Interviewer: One target residue stands out at this site: a helical methionine that sits between two loops of the starting nanobody. The target is a DUF721 domain-containing protein from Saprospira, possibly just one domain of it.

The target sequence is: MKSLEDLHNSLPYRKSNDDNFGNVLGKMLQVYGLSDKMREFQIRNYWEQQMGPMIAEHTQSIFVKRRKLFVRMRSAPLRQELLYGKAKLLELLNRHLGEEYLKDVVILA

The starting nanobody is: QVQLQESGGGLVQAGGSLRLSCAASGYISNIVRTGWYRQAPGKEREFVAAIDSGGLTAYADSVKGRFTISRDNAKNTVYLQMNSLKPEDTAVYYCAAGYSYLESFKYWGQGTQVTVSS

Structure prediction before any mutation:
């Protein structure tokens, strides 16, 4: 995983000691879509490590687009369990991210 | 609220077989998944196998093809059939159960020792 420091060093503007520059950096990362890629990586790690072996083994793919998590699973009973717990799942994922980043979880066949 | 009792551990020669049992009692109607973990001396506890209420199973790569998890709903018991045992399988085996995929396993047994001699 690339560190946030590596991403910061690749940006086109100078860093200063002013706290306002931290806010500008955050907004620029969102504008360039880098926070989506970072969020997807964090969610993928969480999914593989924290969702348990049943979920991890039976997940075909996951990805993040437009602040939504898409999860592809062939098992209909497993998809129903995730849909039933969708609100809890969203809460756990956003807690792991440290912000209310995800707006929805979409479960695909 | 849920009590888990493992049984079936013991000493066996390499290449042999054992069947572990995990009997659940108490408030068990909402158990969604049951699994087996193991811990060898000086190592971290590791996943072995799990089964859910619908019969879907998962296995660690190190035991695939040798171990089979199953459930007897009438007896509220989950089994781990361990075939082709290796000395590397020596560990304390723990049964675990949970009410949800979205929470950690909440209930754990006391463990049963499996020792595989060469």
């Amino acid at each position: 995983m690339k560190s946030l420091e590596d991403l910061h060093n690749s940006l086109p503007y100078r860093k200063s000691n002013d706290d306002n520059f931290g806010n500008v950096l955050g907004k620029m990362l969102q504008v360039y879509g880098l926070s989506d890629k970072m969020r997807e990586f964090q969610i993928r790690n969480y999914w593989e490590q924290q969702m348990g072996p049943m979920i991890a083994e039976h997940t075909q793919s996951i990805f993040v687009k437009r602040r939504k998590l898409f999860v592809r699973m062939r098992s209909a009973p497993l998809r129903q369990e995730l849909l039933y717990g969708k609100a809890k799942l969203l809460e756990l994922l956003n807690r792991h991210l440290g912000e209310e980043y995800l707006k929805d979880v979409v479960i695909l066949a | 609220q849920v009590q888990l009792q493992e049984s079936g551990g013991g000493l066996v020669q390499a290449g042999g077989s054992l069947r572990l049992s995990c009997a659940a009692s108490g408030y068990i109607s909402n158990i969604v998944r049951t699994g087996w973990y193991r811990q060898a001396p000086g190592k971290e506890r590791e996943f072995v196998a799990a089964i859910d209420s619908g019969g879907l199973t998962a296995y660690a790569d190190s035991v695939k093809g040798r171990f089979t998890i199953s459930r007897d709903n009438a007896k509220n018991t989950v089994y781990l059939q361990m075939n082709s045992l290796k000395p590397e399988d020596t560990a304390v085996y723990y049964c675990a159960a949970g009410y949800s995929y979205l929470e950690s396993f909440k209930y754990w047994g006391q463990g049963t020792q499996v020792t595989v001699s060469s």

What surrounds that methionine?

Designer: It is the target's Met54, numbering each chain sequentially rather than by an antibody scheme. The binder's Leu56 and Ala58 in CDR2 touch it, as does Tyr101 in CDR3. Nearby, the target offers hydrophobic Ile55 and Leu78 and acidic Glu57 and Glu81. All structures and binding changes here are computed predictions, with no measurement to confirm them.

Interviewer: The first step is L56S+A58W. What do the old residues touch?

Designer: The binder's Leu56 rests against the target's Met54, His58 and Leu78, and Ala58 against Met54 and Glu57. Predicted binding is reduced, and no reliable binding geometry emerges. Serine may give up hydrophobic contact, or tryptophan may crowd the helix, so we keep the starting design.

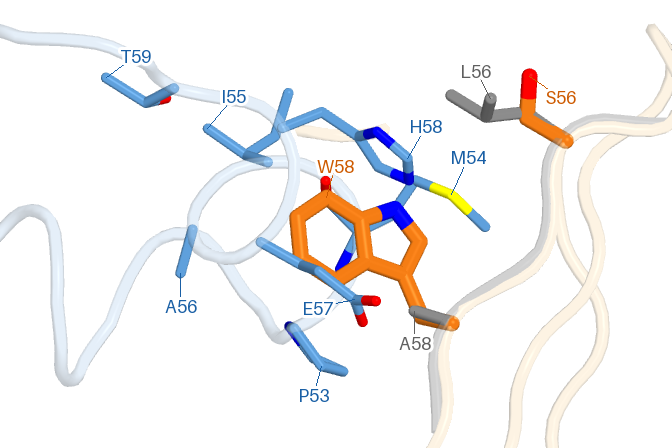
L56S+A58W laid onto the earlier pose near the target's Met54, Glu57 and His58, with old side chains gray, new ones orange and target residues blue. Each close-up shows one of several predicted models, with close polar atoms joined by dashes; the text goes by what most predictions agree on, which may be fewer bonds.

Interviewer: What about V32L+D52S?

Designer: The binder's Val32, in CDR1, has no consistent partner, and Asp52, in CDR2, only grazes the target's Met54. Predicted binding is essentially unchanged. Leu32 brushes Glu81 and Ser52 still grazes Met54. The binder's Ser100 gains a hydrogen bond to Glu81 while Ala58 loses Met54, which may roughly cancel out. Neither substitution is kept.

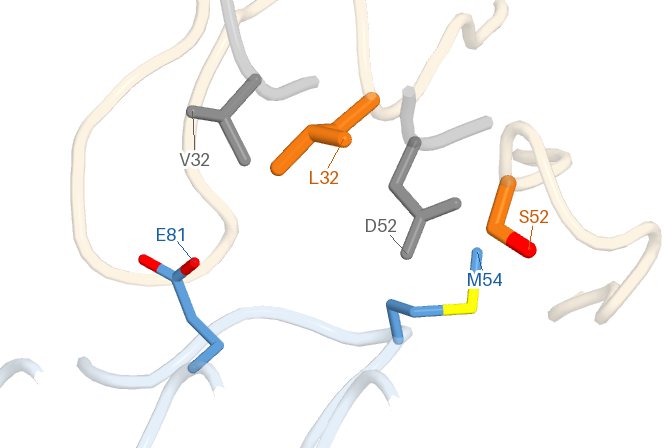
V32L+D52S with the target's Met54 and Glu81.

Interviewer: And Y99R, in CDR3?

Designer: The binder's Tyr99 makes no lasting contact with the target. Predicted affinity stays about level. Arginine finds no partner either, so its charge apparently goes unused, and tyrosine stays.

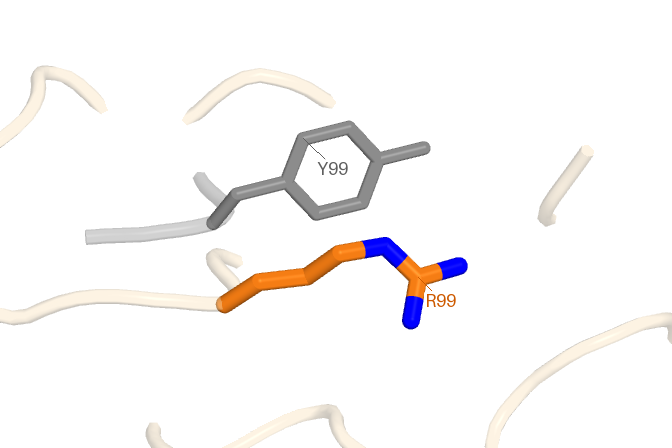
Y99R, with no target residue close enough to draw.

Interviewer: What happens with Y101F+L102M, in the same loop?

Designer: The binder's Tyr101 lies against the target's Met54, Ile55, Leu78 and Glu81, and Leu102 against Met51 and Gly85. Predicted affinity increases, making this the best design so far. Phe101 contacts Met51, Ile55, Glu81, Leu82, Gly85 and Leu89, with a backbone hydrogen bond to Glu81, while Met102 moves to Lys88. The binder's Arg33 now touches Met54 and forms a salt bridge with Glu81, though Ala58 loses Glu57. Shedding the hydroxyl may let the ring settle among hydrophobic residues, but the two substitutions cannot be credited separately.

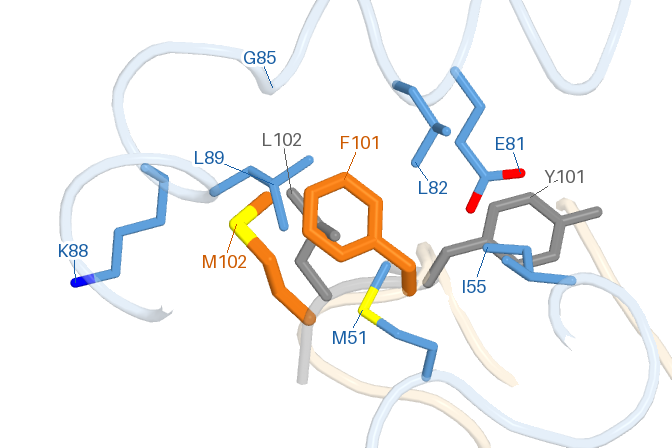
Y101F+L102M with the target's Met51, Ile55, Glu81, Leu82, Gly85, Lys88 and Leu89.

Interviewer: How does I51T+L56W+A58D fare in CDR2?

Designer: The binder's Ile51 skims the target's Met54, Ala58 sits against it, and Leu56 covers Met54, His58 and Leu78. Predicted affinity decreases sharply, leaving no dependable model of the complex. Tryptophan could be too bulky, and aspartate could be repelled by the target's Glu57. All three are dropped.

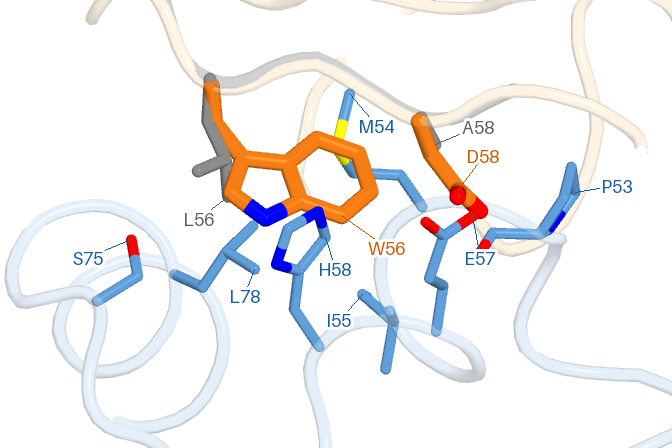
L56W and A58D laid onto the earlier pose, near the target's Met54, Glu57, His58 and Leu78.

Interviewer: And L56R+F101Y?

Designer: These replace the binder's Leu56, still on the target's Met54, His58 and Leu78, and Phe101, in the patch around Ile55 and Leu82. Predicted binding is greatly reduced, and the nanobody's placement becomes uncertain. The starting design accommodates Tyr101, so I suspect the arginine, which brings charge to a largely nonpolar spot. That isn't isolated, and both are discarded.

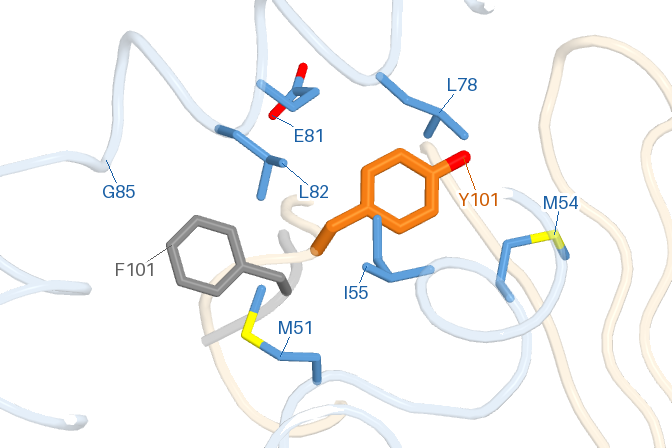
F101Y with the target's Met51, Met54, Ile55, Leu78, Glu81 and Leu82.

Interviewer: What does M102F do?

Designer: The binder's Met102 leans on the target's Lys88. With phenylalanine, predicted affinity decreases. The new ring reaches Met51, Leu82, Gly85 and Leu89, and Ala58 regains Glu57, but the binder's Phe101 loses Gly85 and Leu89. In this pose the neighboring rings may compete for the same surface. Met102 stays.

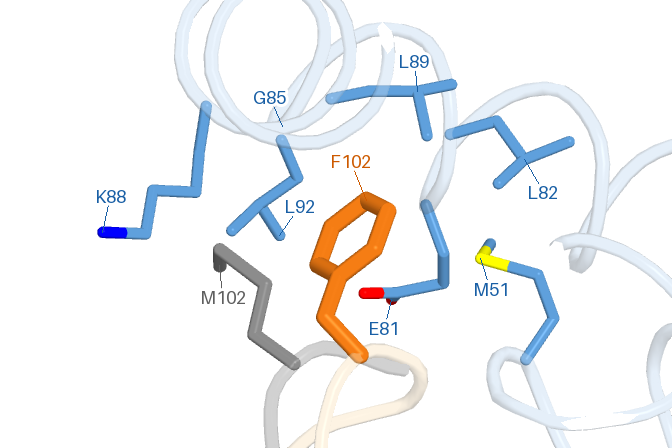
M102F with the target's Met51, Leu82, Gly85, Lys88 and Leu89.

Interviewer: Next is A58Y+Y59F.

Designer: The binder's Ala58 contacts the target's Met54, and Tyr59 lightly touches Glu57. There is a large decrease in predicted affinity, with no convincing docked arrangement. A ring may not fit where a methyl group sits, though the lost hydroxyl at 59 could also matter. The pair is set aside.

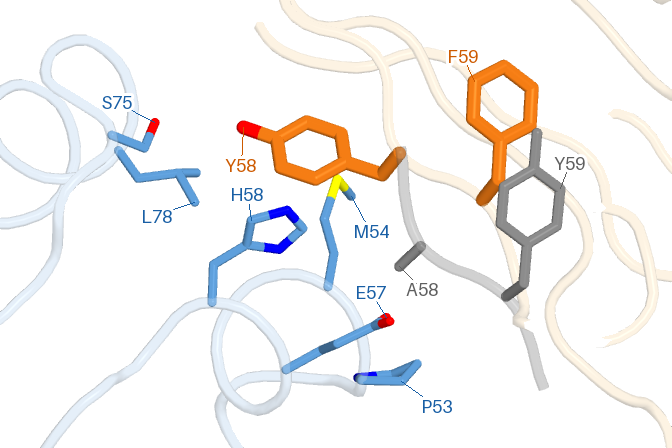
A58Y+Y59F near the target's Pro53, Met54, Glu57 and His58.

Interviewer: What about D52T alone?

Designer: The binder's Asp52 has only glancing contact with the target's Met54, Pro77 and Leu78. Predicted binding is strongly reduced, and the complex cannot be modelled with confidence. Those contacts don't explain it. Serine was tolerated here alongside V32L, in the starting design, so threonine's branching may matter more than the lost charge, perhaps by disturbing the loop. We keep aspartate.

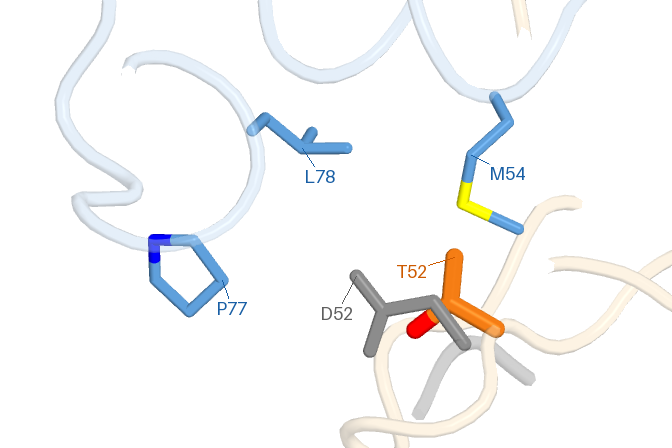
D52T with the target's Met54, Pro77 and Leu78.

Interviewer: And I51G+A58I?

Designer: The binder's Ile51 just reaches the target's Met54, and Ala58 rests on it. Predicted affinity decreases steeply, without a trustworthy pose. Glycine may remove support beneath CDR2, or isoleucine may be too large at 58. Neither goes forward.

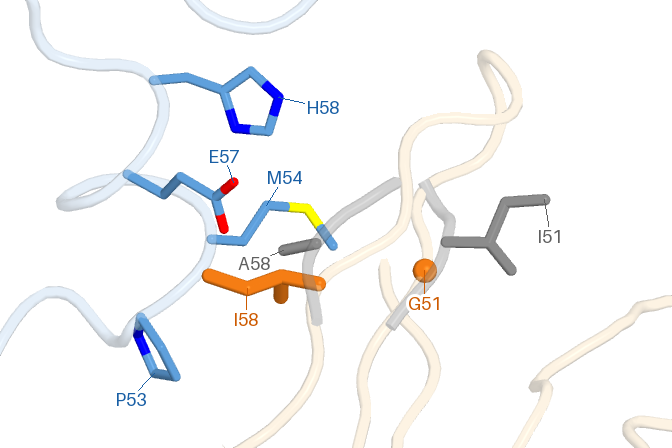
I51G+A58I near the target's Pro53, Met54, Glu57 and His58.

Interviewer: R33G+T57S+S100D spans all three loops. What does it replace?

Designer: The binder's Arg33 touches the target's Met54 and pairs with Glu81, Thr57 makes a backbone hydrogen bond to His58, and Ser100 brushes Glu81. Predicted binding is much reduced, and no clear binding mode remains. Removing a positive charge near Glu81 while adding a negative one is a plausible cause. The best design so far stands.

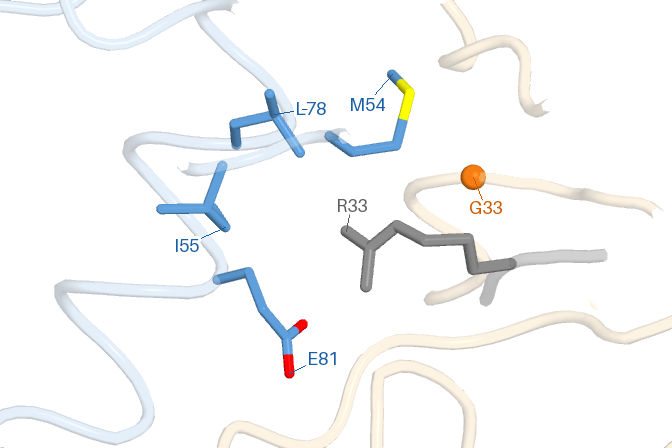
R33G with the target's Met54, Ile55, Leu78 and Glu81.

Interviewer: How about A58S+Y59N+F101N?

Designer: The binder's Ala58 touches the target's Met54, Tyr59 grazes Glu57, and Phe101 occupies the hydrophobic patch. Predicted affinity decreases. Ser58 keeps Met54 and hydrogen-bonds to Glu57 and the Pro53 backbone, while Asn59 still grazes Glu57. Asn101 hydrogen-bonds to Glu81, as does Ser100, but no longer reaches Met51, Leu82, Gly85 or Leu89. The binder's Met102 trades Lys88 for Ile55 and Leu82, and Arg33 loses its contacts. The new hydrogen bonds probably don't repay the lost ring and salt bridge, so this set is dropped.

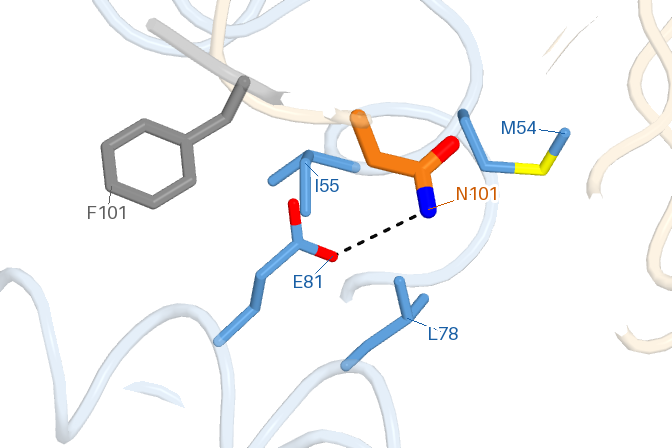
F101N with the target's Met54, Ile55, Leu78 and Glu81, the old binder laid onto the new pose.

Interviewer: What comes of I28T+R33Q+M102Y?

Designer: The binder's Ile28 has no regular partner, Arg33 engages the target's Met54 and Glu81, and Met102 touches Lys88. Predicted binding is improved, and this becomes the best design so far. The pose shifts. Thr28 stays out of contact, while Gln33 meets Pro53 and Met54 and hydrogen-bonds to the Met54 backbone. Tyr102 lies against Met51, Ile55, Leu82, Gly85 and Leu89, with a backbone hydrogen bond to Tyr46 and another bond to the Glu81 backbone. The binder's Ala50 gains Pro53, and Phe47 and Ala58 gain Glu57, although Ala58 loses Met54 and Phe101 loses Met51 and its bond to Glu81.

Unlike phenylalanine at 102, tyrosine has a hydroxyl that could anchor the ring. The shifted pose may also matter, and no single substitution can claim the gain.

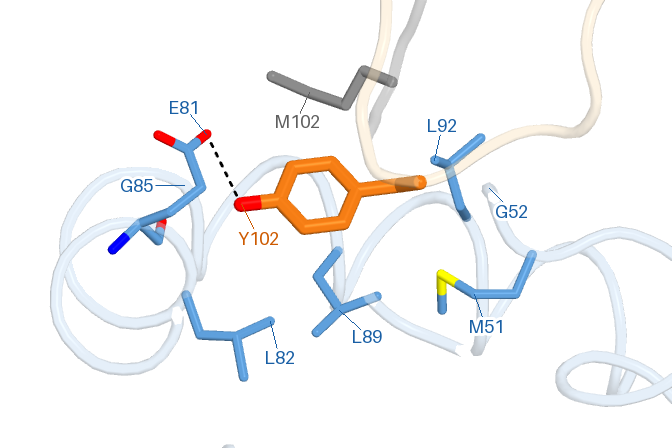
M102Y with the target's Met51, Glu81, Leu82, Gly85 and Leu89.

Interviewer: And E103N, next door?

Designer: The binder's Glu103 touches the target's Leu92 and shares a backbone-to-backbone hydrogen bond with Gly52. The substitution reduces predicted binding. Asn103 only skims Gln50, Met51 and Gly52, and the binder's Gln33 loses its hold on Pro53 and Met54, despite new contacts from Ala58, Tyr59 and Phe101. The shorter side chain may fail to reach Leu92 and let the binder slip. Glutamate stays.

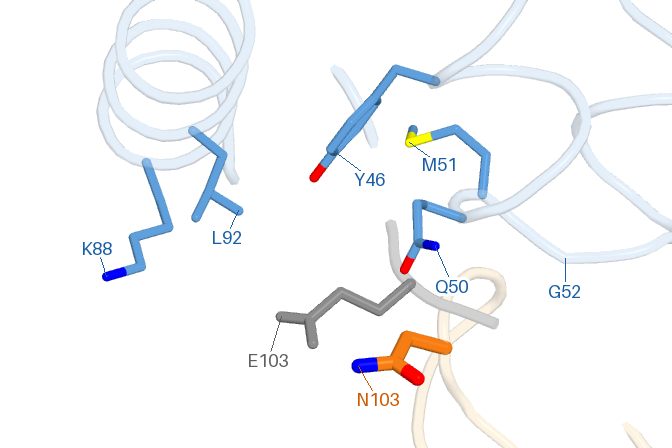
E103N with the target's Gln50, Met51, Gly52 and Leu92.

Interviewer: What about N30S, in CDR1?

Designer: The binder's Asn30 has no stable contact with the target. Predicted affinity increases, giving a new best design so far. Ser30 has no such contact either, so the interface doesn't explain the gain. An effect on loop shape is only a guess.

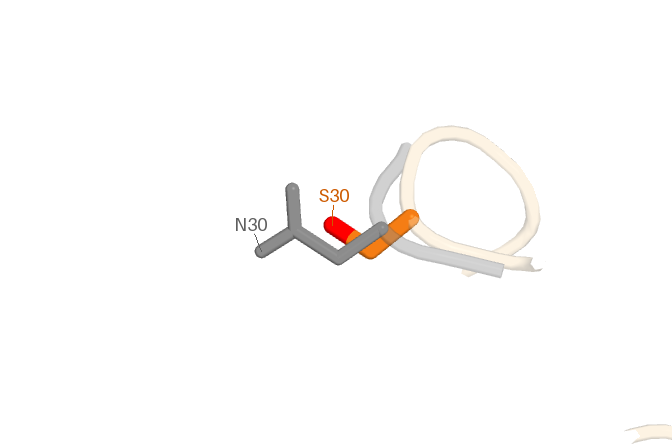
N30S, with no target residue near enough to be shown.

Interviewer: And A50V+T57M+E103P?

Designer: The binder's Ala50 sits against the target's Pro53, Thr57 bonds through its backbone to His58, and Glu103 touches Leu92. Predicted binding is severely reduced, with no credible pose. Proline removes a backbone hydrogen-bond donor and restricts CDR3, while valine may crowd Pro53. The causes can't be separated, and none of the three is kept.

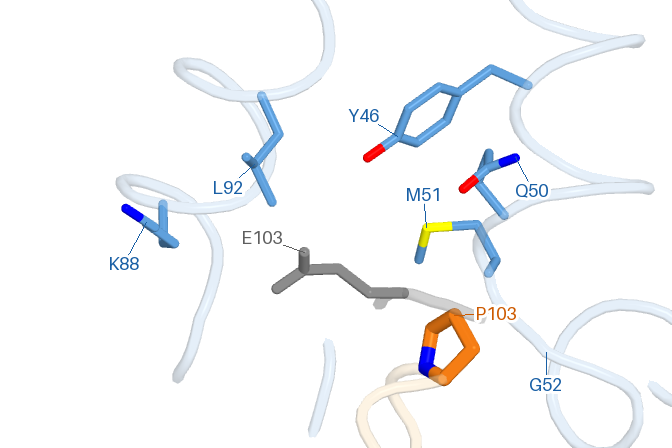
E103P near the target's Gln50, Met51, Gly52 and Leu92.

Interviewer: Which design is best overall?

Designer: The one carrying I28T+N30S+R33Q+Y101F+L102Y. Its predicted binding is greatly improved over the start, though confidence in the modelled interface is only moderate.

Its sequence is: QVQLQESGGGLVQAGGSLRLSCAASGYTSSIVQTGWYRQAPGKEREFVAAIDSGGLTAYADSVKGRFTISRDNAKNTVYLQMNSLKPEDTAVYYCAAGYSFYESFKYWGQGTQVTVSS

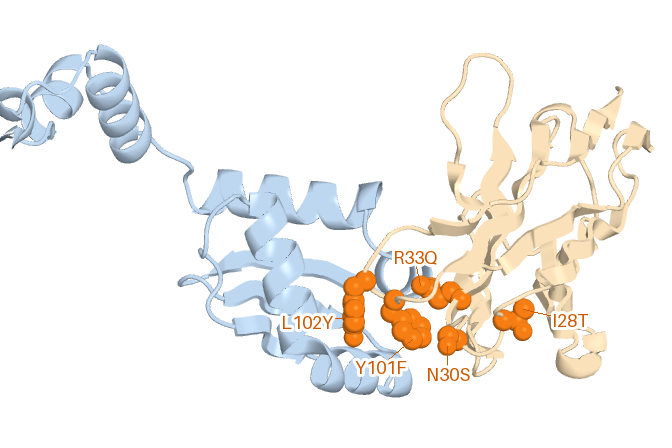
The whole final complex, with the target pale blue, the binder pale orange and side chains that differ from the start as orange spheres.

Interviewer: So what does this target want from a binder?

Designer: The predictions favor aromatic residues at the binder's 101 and 102: phenylalanine against the target's Met54, Leu78 and Glu81, and a hydrogen-bonding tyrosine in the patch formed by Met51, Ile55, Leu82, Gly85 and Leu89. Glu103 reaches Leu92, while the backbones of Phe101 and Ser104 bond to the target's Gly52 and Gln50.

Around the target's Pro53 and Met54, they favor a polar Gln33, aromatic Phe47 and Phe105, a medium-sized hydrophobic Leu56, and small residues at 50 and 58, with Thr57's backbone bonded to His58. Away from the interface, they prefer serine at 30.

They disfavor threonine at 52, asparagine at 103, and phenylalanine at 102 in the earlier pose. Replacing Leu56, putting a bulky or acidic residue at 58, and putting a small polar one at 101 also look unfavorable, though that evidence comes only from combined substitutions.